User: The target is a DUF4912 domain-containing protein from Bacillaceae.

Target sequence: MKILEHLPSMNQLNHLHGDAMTLLMRTPSMLFLQWNIGRKTEMALSIICSEEYTSLKKTIRFYQKKKNSLYFKDFRISDHHSHLFIEGIGSDAGYYAELILHTSENSTLTVLKSNELIVTYTNDSQIDWKAYKDEPDSWEKQFSAYTVYDK

Starting binder sequence: MTVTAEITLADGTTITVTAEVTDADLAAFGGDDAYDAAVLRAANRYLRWRGPLDAKSYEADFKRILRFLGIELPVRVERPDN

Reply: All structures and binding outcomes here are computed predictions, not laboratory measurements.

User: What does V75->L do in the binder?

Reply: It is predicted to stabilize the complex greatly, and this mutant becomes the working design. In this loop, valine only grazes target T110, whereas leucine packs against target L109. The longer hydrophobic side chain seems to outweigh the loss of a salt bridge between binder R48 and target E105.

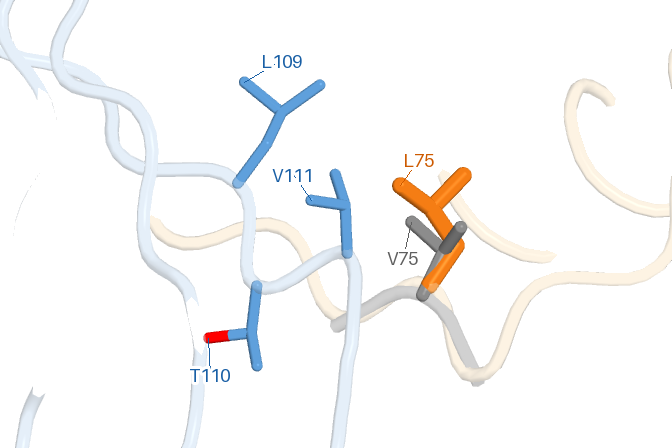
V75->L beside target L109, T110 and V111, with the old side chain gray, the new one orange and target residues blue. Here and below, any dashes link polar atoms that lie close in one sampled model; the description keeps to bonds found in a majority of the models.

User: What about L73->S in the same loop?

Reply: This change is predicted to destabilize the complex severely, so L73 stays. Leucine rests against target D19 and T41, while the mutant cannot be placed reliably on the target. Small, polar serine probably cannot replace that packing.

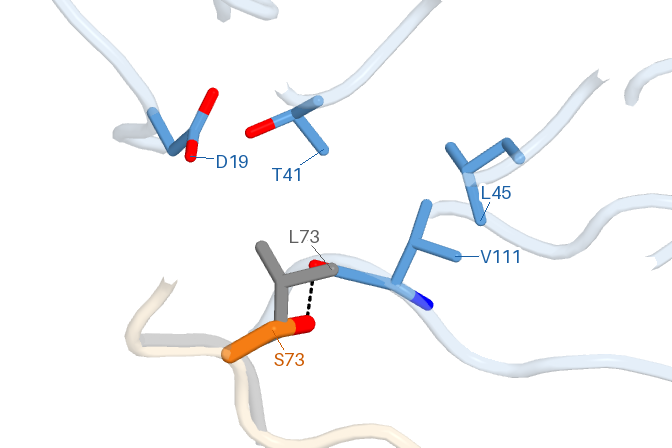
L73->S with target D19, T41, L45 and V111.

User: And P80->S?

Reply: Predicted stability is about the same, and the working design keeps proline. Both loop residues lie against target N106. Serine, which has the backbone NH that proline lacks, adds a backbone hydrogen bond to it, and binder R48 regains its salt bridge, without evident benefit.

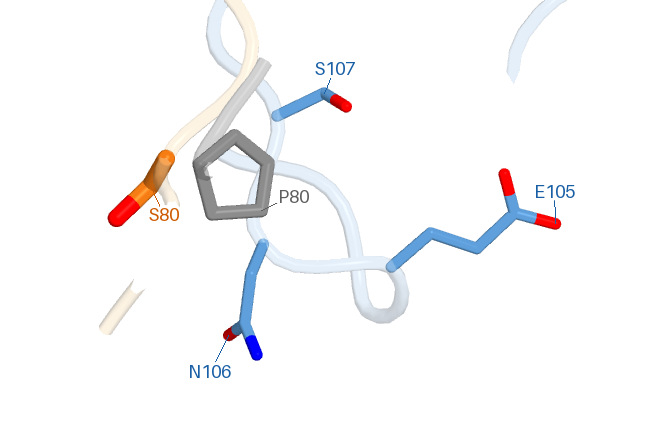
P80->S near target E105, N106 and S107.

User: How does F29->A fare?

Reply: It leaves predicted stability essentially unchanged and is not adopted. Phenylalanine in the binder's first helix leans on target M43, while alanine makes no lasting contact, so that packing appears dispensable.

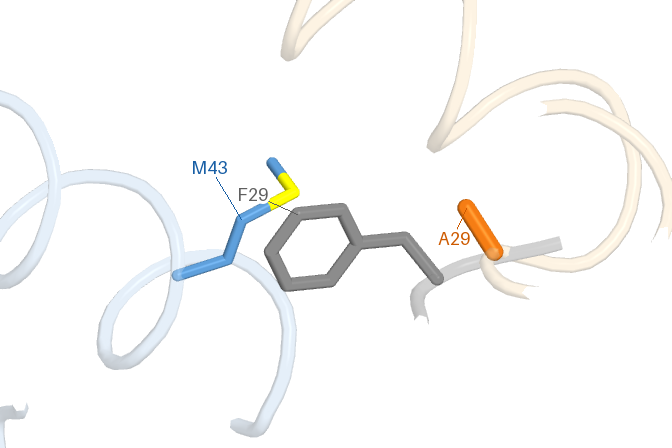
F29->A beside target M43.

User: What happens with L40->G?

Reply: A large destabilization of the complex is predicted, so L40 remains. From the second helix, leucine covers target A44 and I47; with glycine, the binder's placement is uncertain. Glycine removes the hydrophobic side chain and may also loosen the helix.

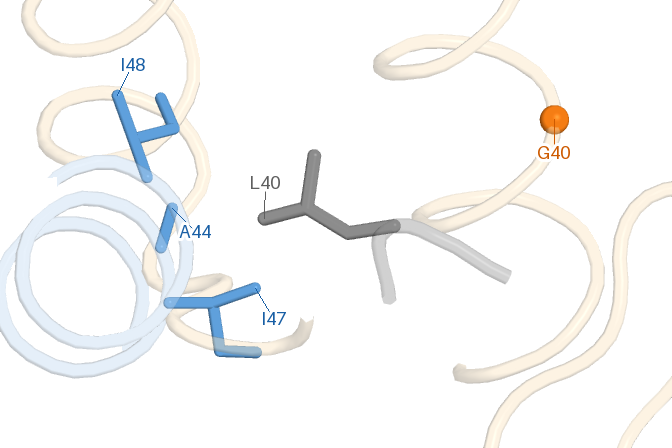
L40->G laid onto the earlier design's pose, with target A44, I47 and I48.

User: And L69->E?

Reply: The change is predicted to destabilize the complex and is dropped. Either residue, in the third helix, hydrogen-bonds through its backbone to target K40, so the contacts do not explain the loss.

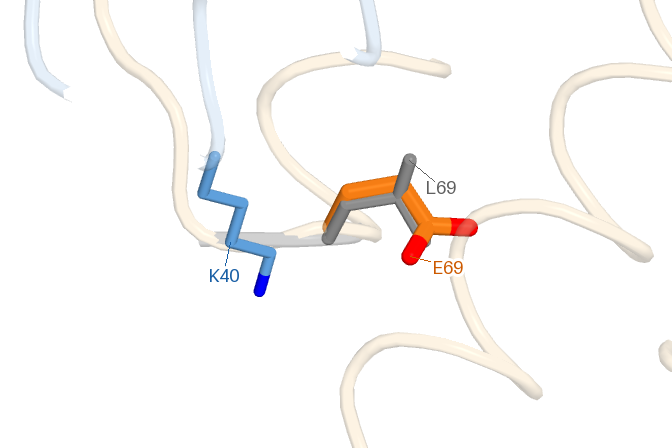
L69->E beside target K40.

User: What does L73->F do?

Reply: It is predicted to destabilize the complex sharply, and leucine stays. Packing shifts from target D19 and T41 to T41, L45 and V111. Since serine also fares badly, this position seems to need leucine's size and shape as well as its hydrophobicity.

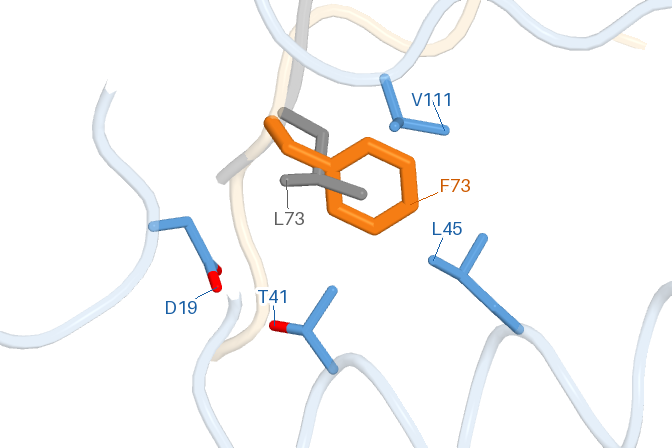
L73->F among target D19, T41, L45 and V111.

User: What about R48->N, L69->E and E78->W together?

Reply: Together they are predicted to destabilize the complex greatly, and none is kept. In the working design, R48 in the second helix hydrogen-bonds to target S50, the L69 backbone to target K40, and the E78 backbone in the third strand to that of target T108. The mutant has no dependable bound arrangement to compare. L69->E is unfavorable alone, but the other changes' shares are unknown.

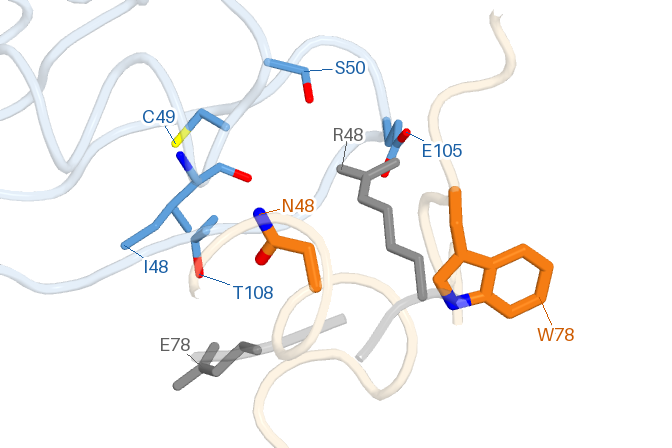
E78->W and R48->N laid onto the earlier design's pose, with target I48, S50, E105 and T108.

User: How does F62->L turn out?

Reply: Strong stabilization of the complex is predicted, and the change joins V75->L in the working design. Both residues pack from the third helix onto target I48, so the contacts offer no clear reason. The smaller leucine may fit more comfortably there.

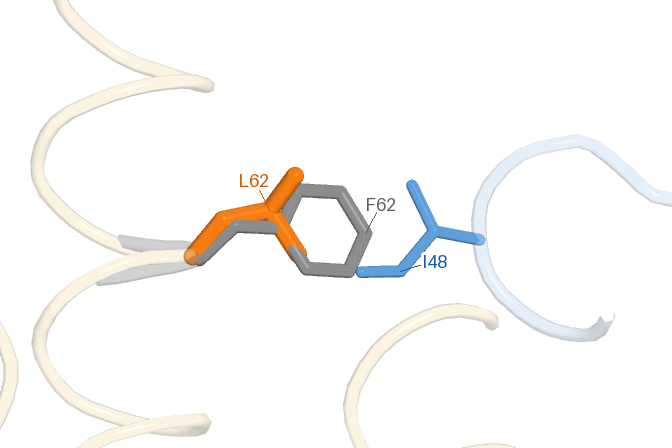
F62->L beside target I48.

User: And A37->L, E78->N and P80->Y?

Reply: This mutant is predicted to destabilize the complex and is set aside. In the second helix, L37 extends alanine's contact with target M43 to A44 and I47. N78 keeps the backbone pairing with target T108, packs against it, and adds hydrogen bonds to T108 and T110. Binder A28 and F29 also engage target R39, and binder D33 forms a salt bridge with target K40. However, Y80 only brushes target S107, whereas proline sits against N106 and S107. No single change can be blamed, but added contacts evidently do not guarantee improvement.

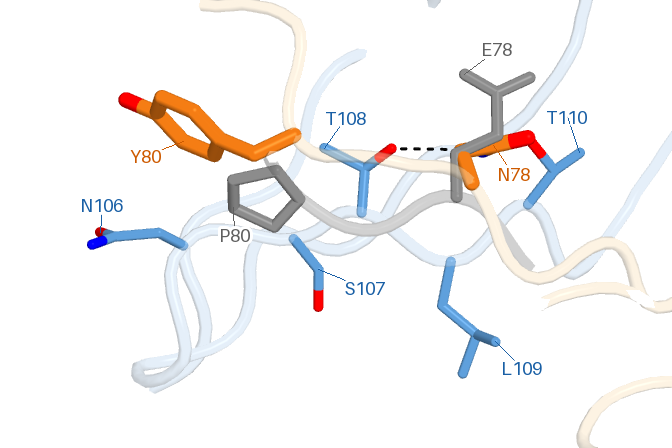
E78->N and P80->Y along target N106 to T110, with the old binder laid onto the new pose.

User: What does R76->N do?

Reply: The prediction is a destabilized complex, so R76 stays. This third-strand arginine forms a salt bridge with target E98 and both packs against and hydrogen-bonds to target T110. Asparagine retains only the backbone pairing with T110. Arginine's reach and charge probably matter more than the contacts gained elsewhere, binder R41 against target I47 and a backbone bond from binder L75 to target T110.

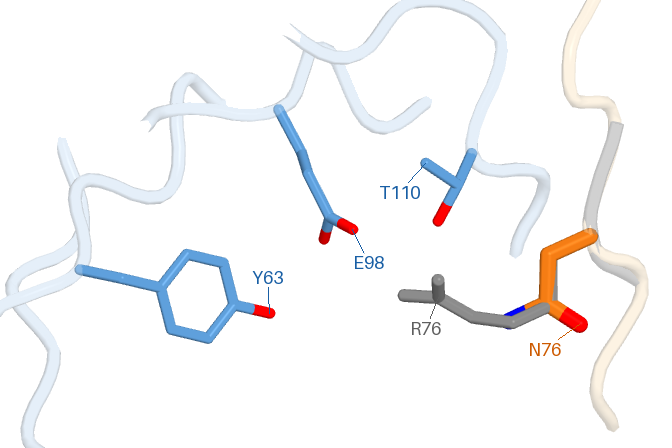
R76->N with target Y63, E98 and T110.

User: What about F29->Y?

Reply: It is predicted to be roughly neutral and is not taken up. Tyrosine meets target M43 as phenylalanine does, consistent with a position that also tolerates alanine.

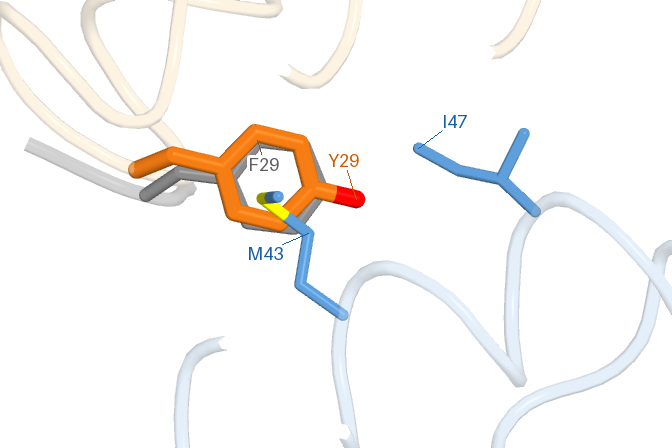
F29->Y near target M43 and I47.

User: And L66->V?

Reply: Valine is predicted to destabilize the complex, so leucine remains. L66 packs from the third helix onto target I48, which the shorter valine scarcely reaches. That lost hydrophobic contact is a likely cause, even though binder L75 gains a backbone bond to target T110.

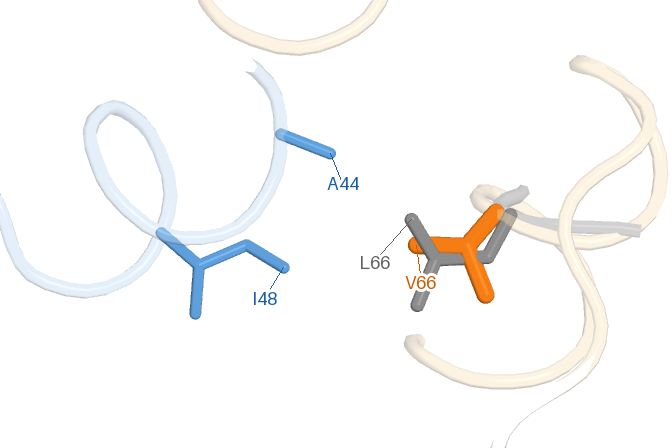
L66->V near target A44 and I48.

User: What happens with R76->S, E78->L and R79->Y together?

Reply: This combination is predicted to destabilize the complex greatly and is not kept. S76 and L78 retain their backbone bonds to target T110 and T108, but arginine's salt bridge to target E98 and its side-chain contacts with T110 disappear. Binder loop residue 79 only skims target S107 either way, and binder V77 gains packing against target L109. Losing R76 plausibly contributes, though the changes are not separated.

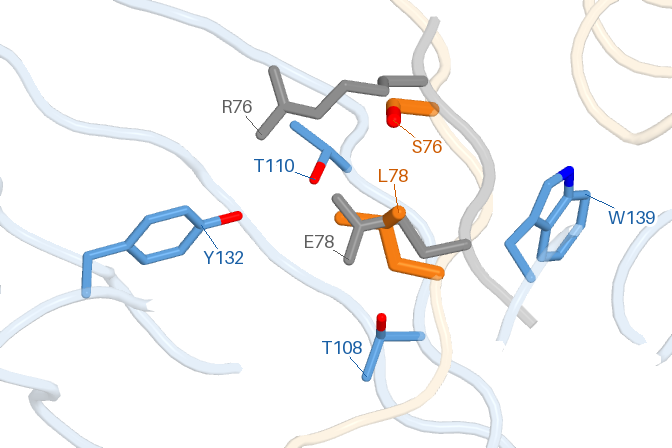
R76->S and E78->L with target T108, T110, Y132 and W139, the old binder laid onto the new pose.

User: How does L66->F fare?

Reply: Predicted stability hardly moves, and the working design keeps L66. Phenylalanine holds on to target I48 and also reaches A44 and L45, while binder R41 meets target I47 and binder L75 pairs by backbone with target T110. Given the valine result, reaching I48 appears to matter, with little reward for further bulk.

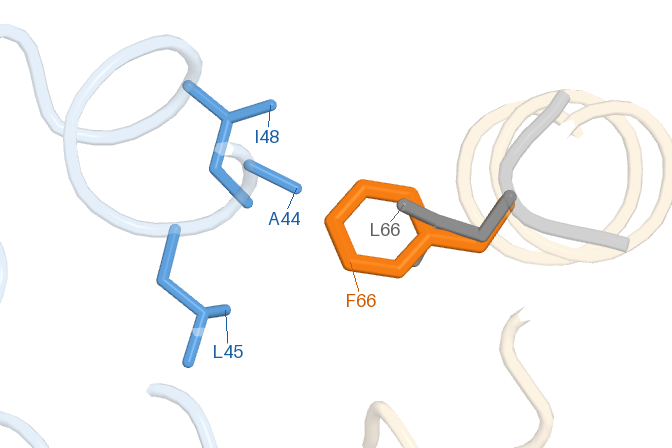
L66->F with target A44, L45 and I48.

User: What does P74->W do?

Reply: It is predicted neither to stabilize nor to destabilize the complex appreciably, so proline stays. The loop proline lies against target V111 and L112; tryptophan adds target K113, and binder L73 picks up target V111. There seems to be room for a large ring but no need for one.

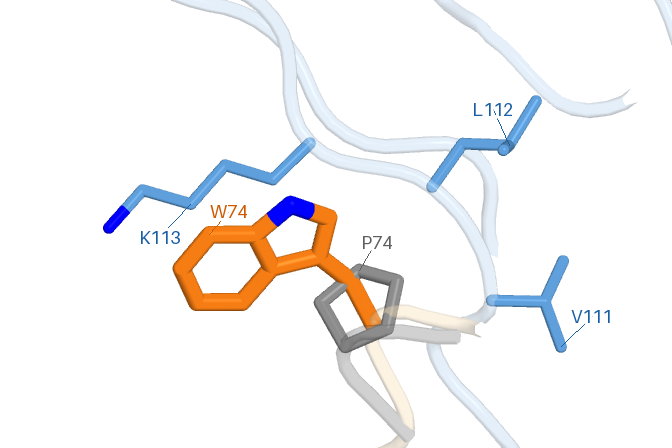
P74->W beside target V111, L112 and K113.

User: What about F29->Y, W49->D and R79->M together?

Reply: The combination is predicted to stabilize the complex and becomes the working design. The contacts do not show why: binder residue 29 still rests on target M43, residue 49 in the second helix has no persistent target contact before or after, and residue 79 still just skims target S107. F29->Y is neutral alone, so the other changes probably contribute, but neither is isolated.

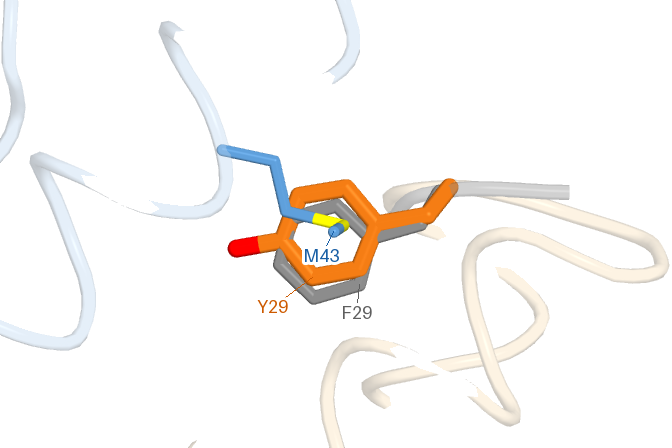
F29->Y beside target M43.

User: And E72->D?

Reply: No real shift in stability is predicted, and E72 stays. This loop glutamate only grazes target D19, and the shorter aspartate makes no consistent contact, so little seems at stake.

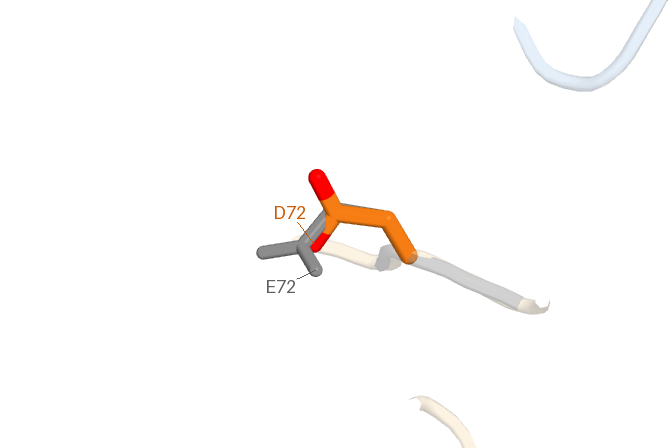
E72->D, with no target residue close enough to be drawn.

User: Which design ranks best overall?

Reply: The one carrying F29->Y, W49->D, F62->L, V75->L and R79->M. These changes are predicted to stabilize the complex greatly relative to the start, with a confidently modelled interface.

Its sequence: MTVTAEITLADGTTITVTAEVTDADLAAYGGDDAYDAAVLRAANRYLRDRGPLDAKSYEADLKRILRFLGIELPLRVEMPDN

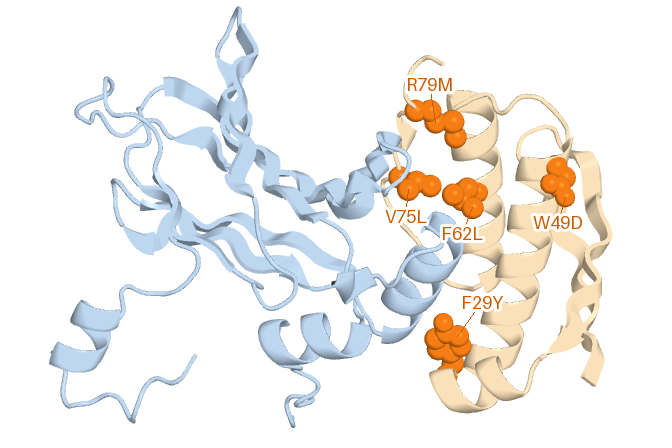
The whole final complex, with the target pale blue, the binder pale orange and side chains that differ from the start as orange spheres.

User: What does this target want from a binder?

Reply: The predictions favor hydrophobic cover for the target helix bearing A44, I47 and I48: leucine at binder positions 40 and 62, and leucine or phenylalanine at 66. In the binder's loop, they favor L73 against target D19 and T41, and L75 against target L109. Binder residues 76 and 78 pair by backbone with target T110 and T108, with arginine preferred at 76 to reach target E98.

Binder positions 29, 72, 74 and 80 tolerate the single changes tried. The predictions disfavor glycine at 40, valine at 66, glutamate at 69, serine or phenylalanine at 73, and a short, uncharged side chain at 76.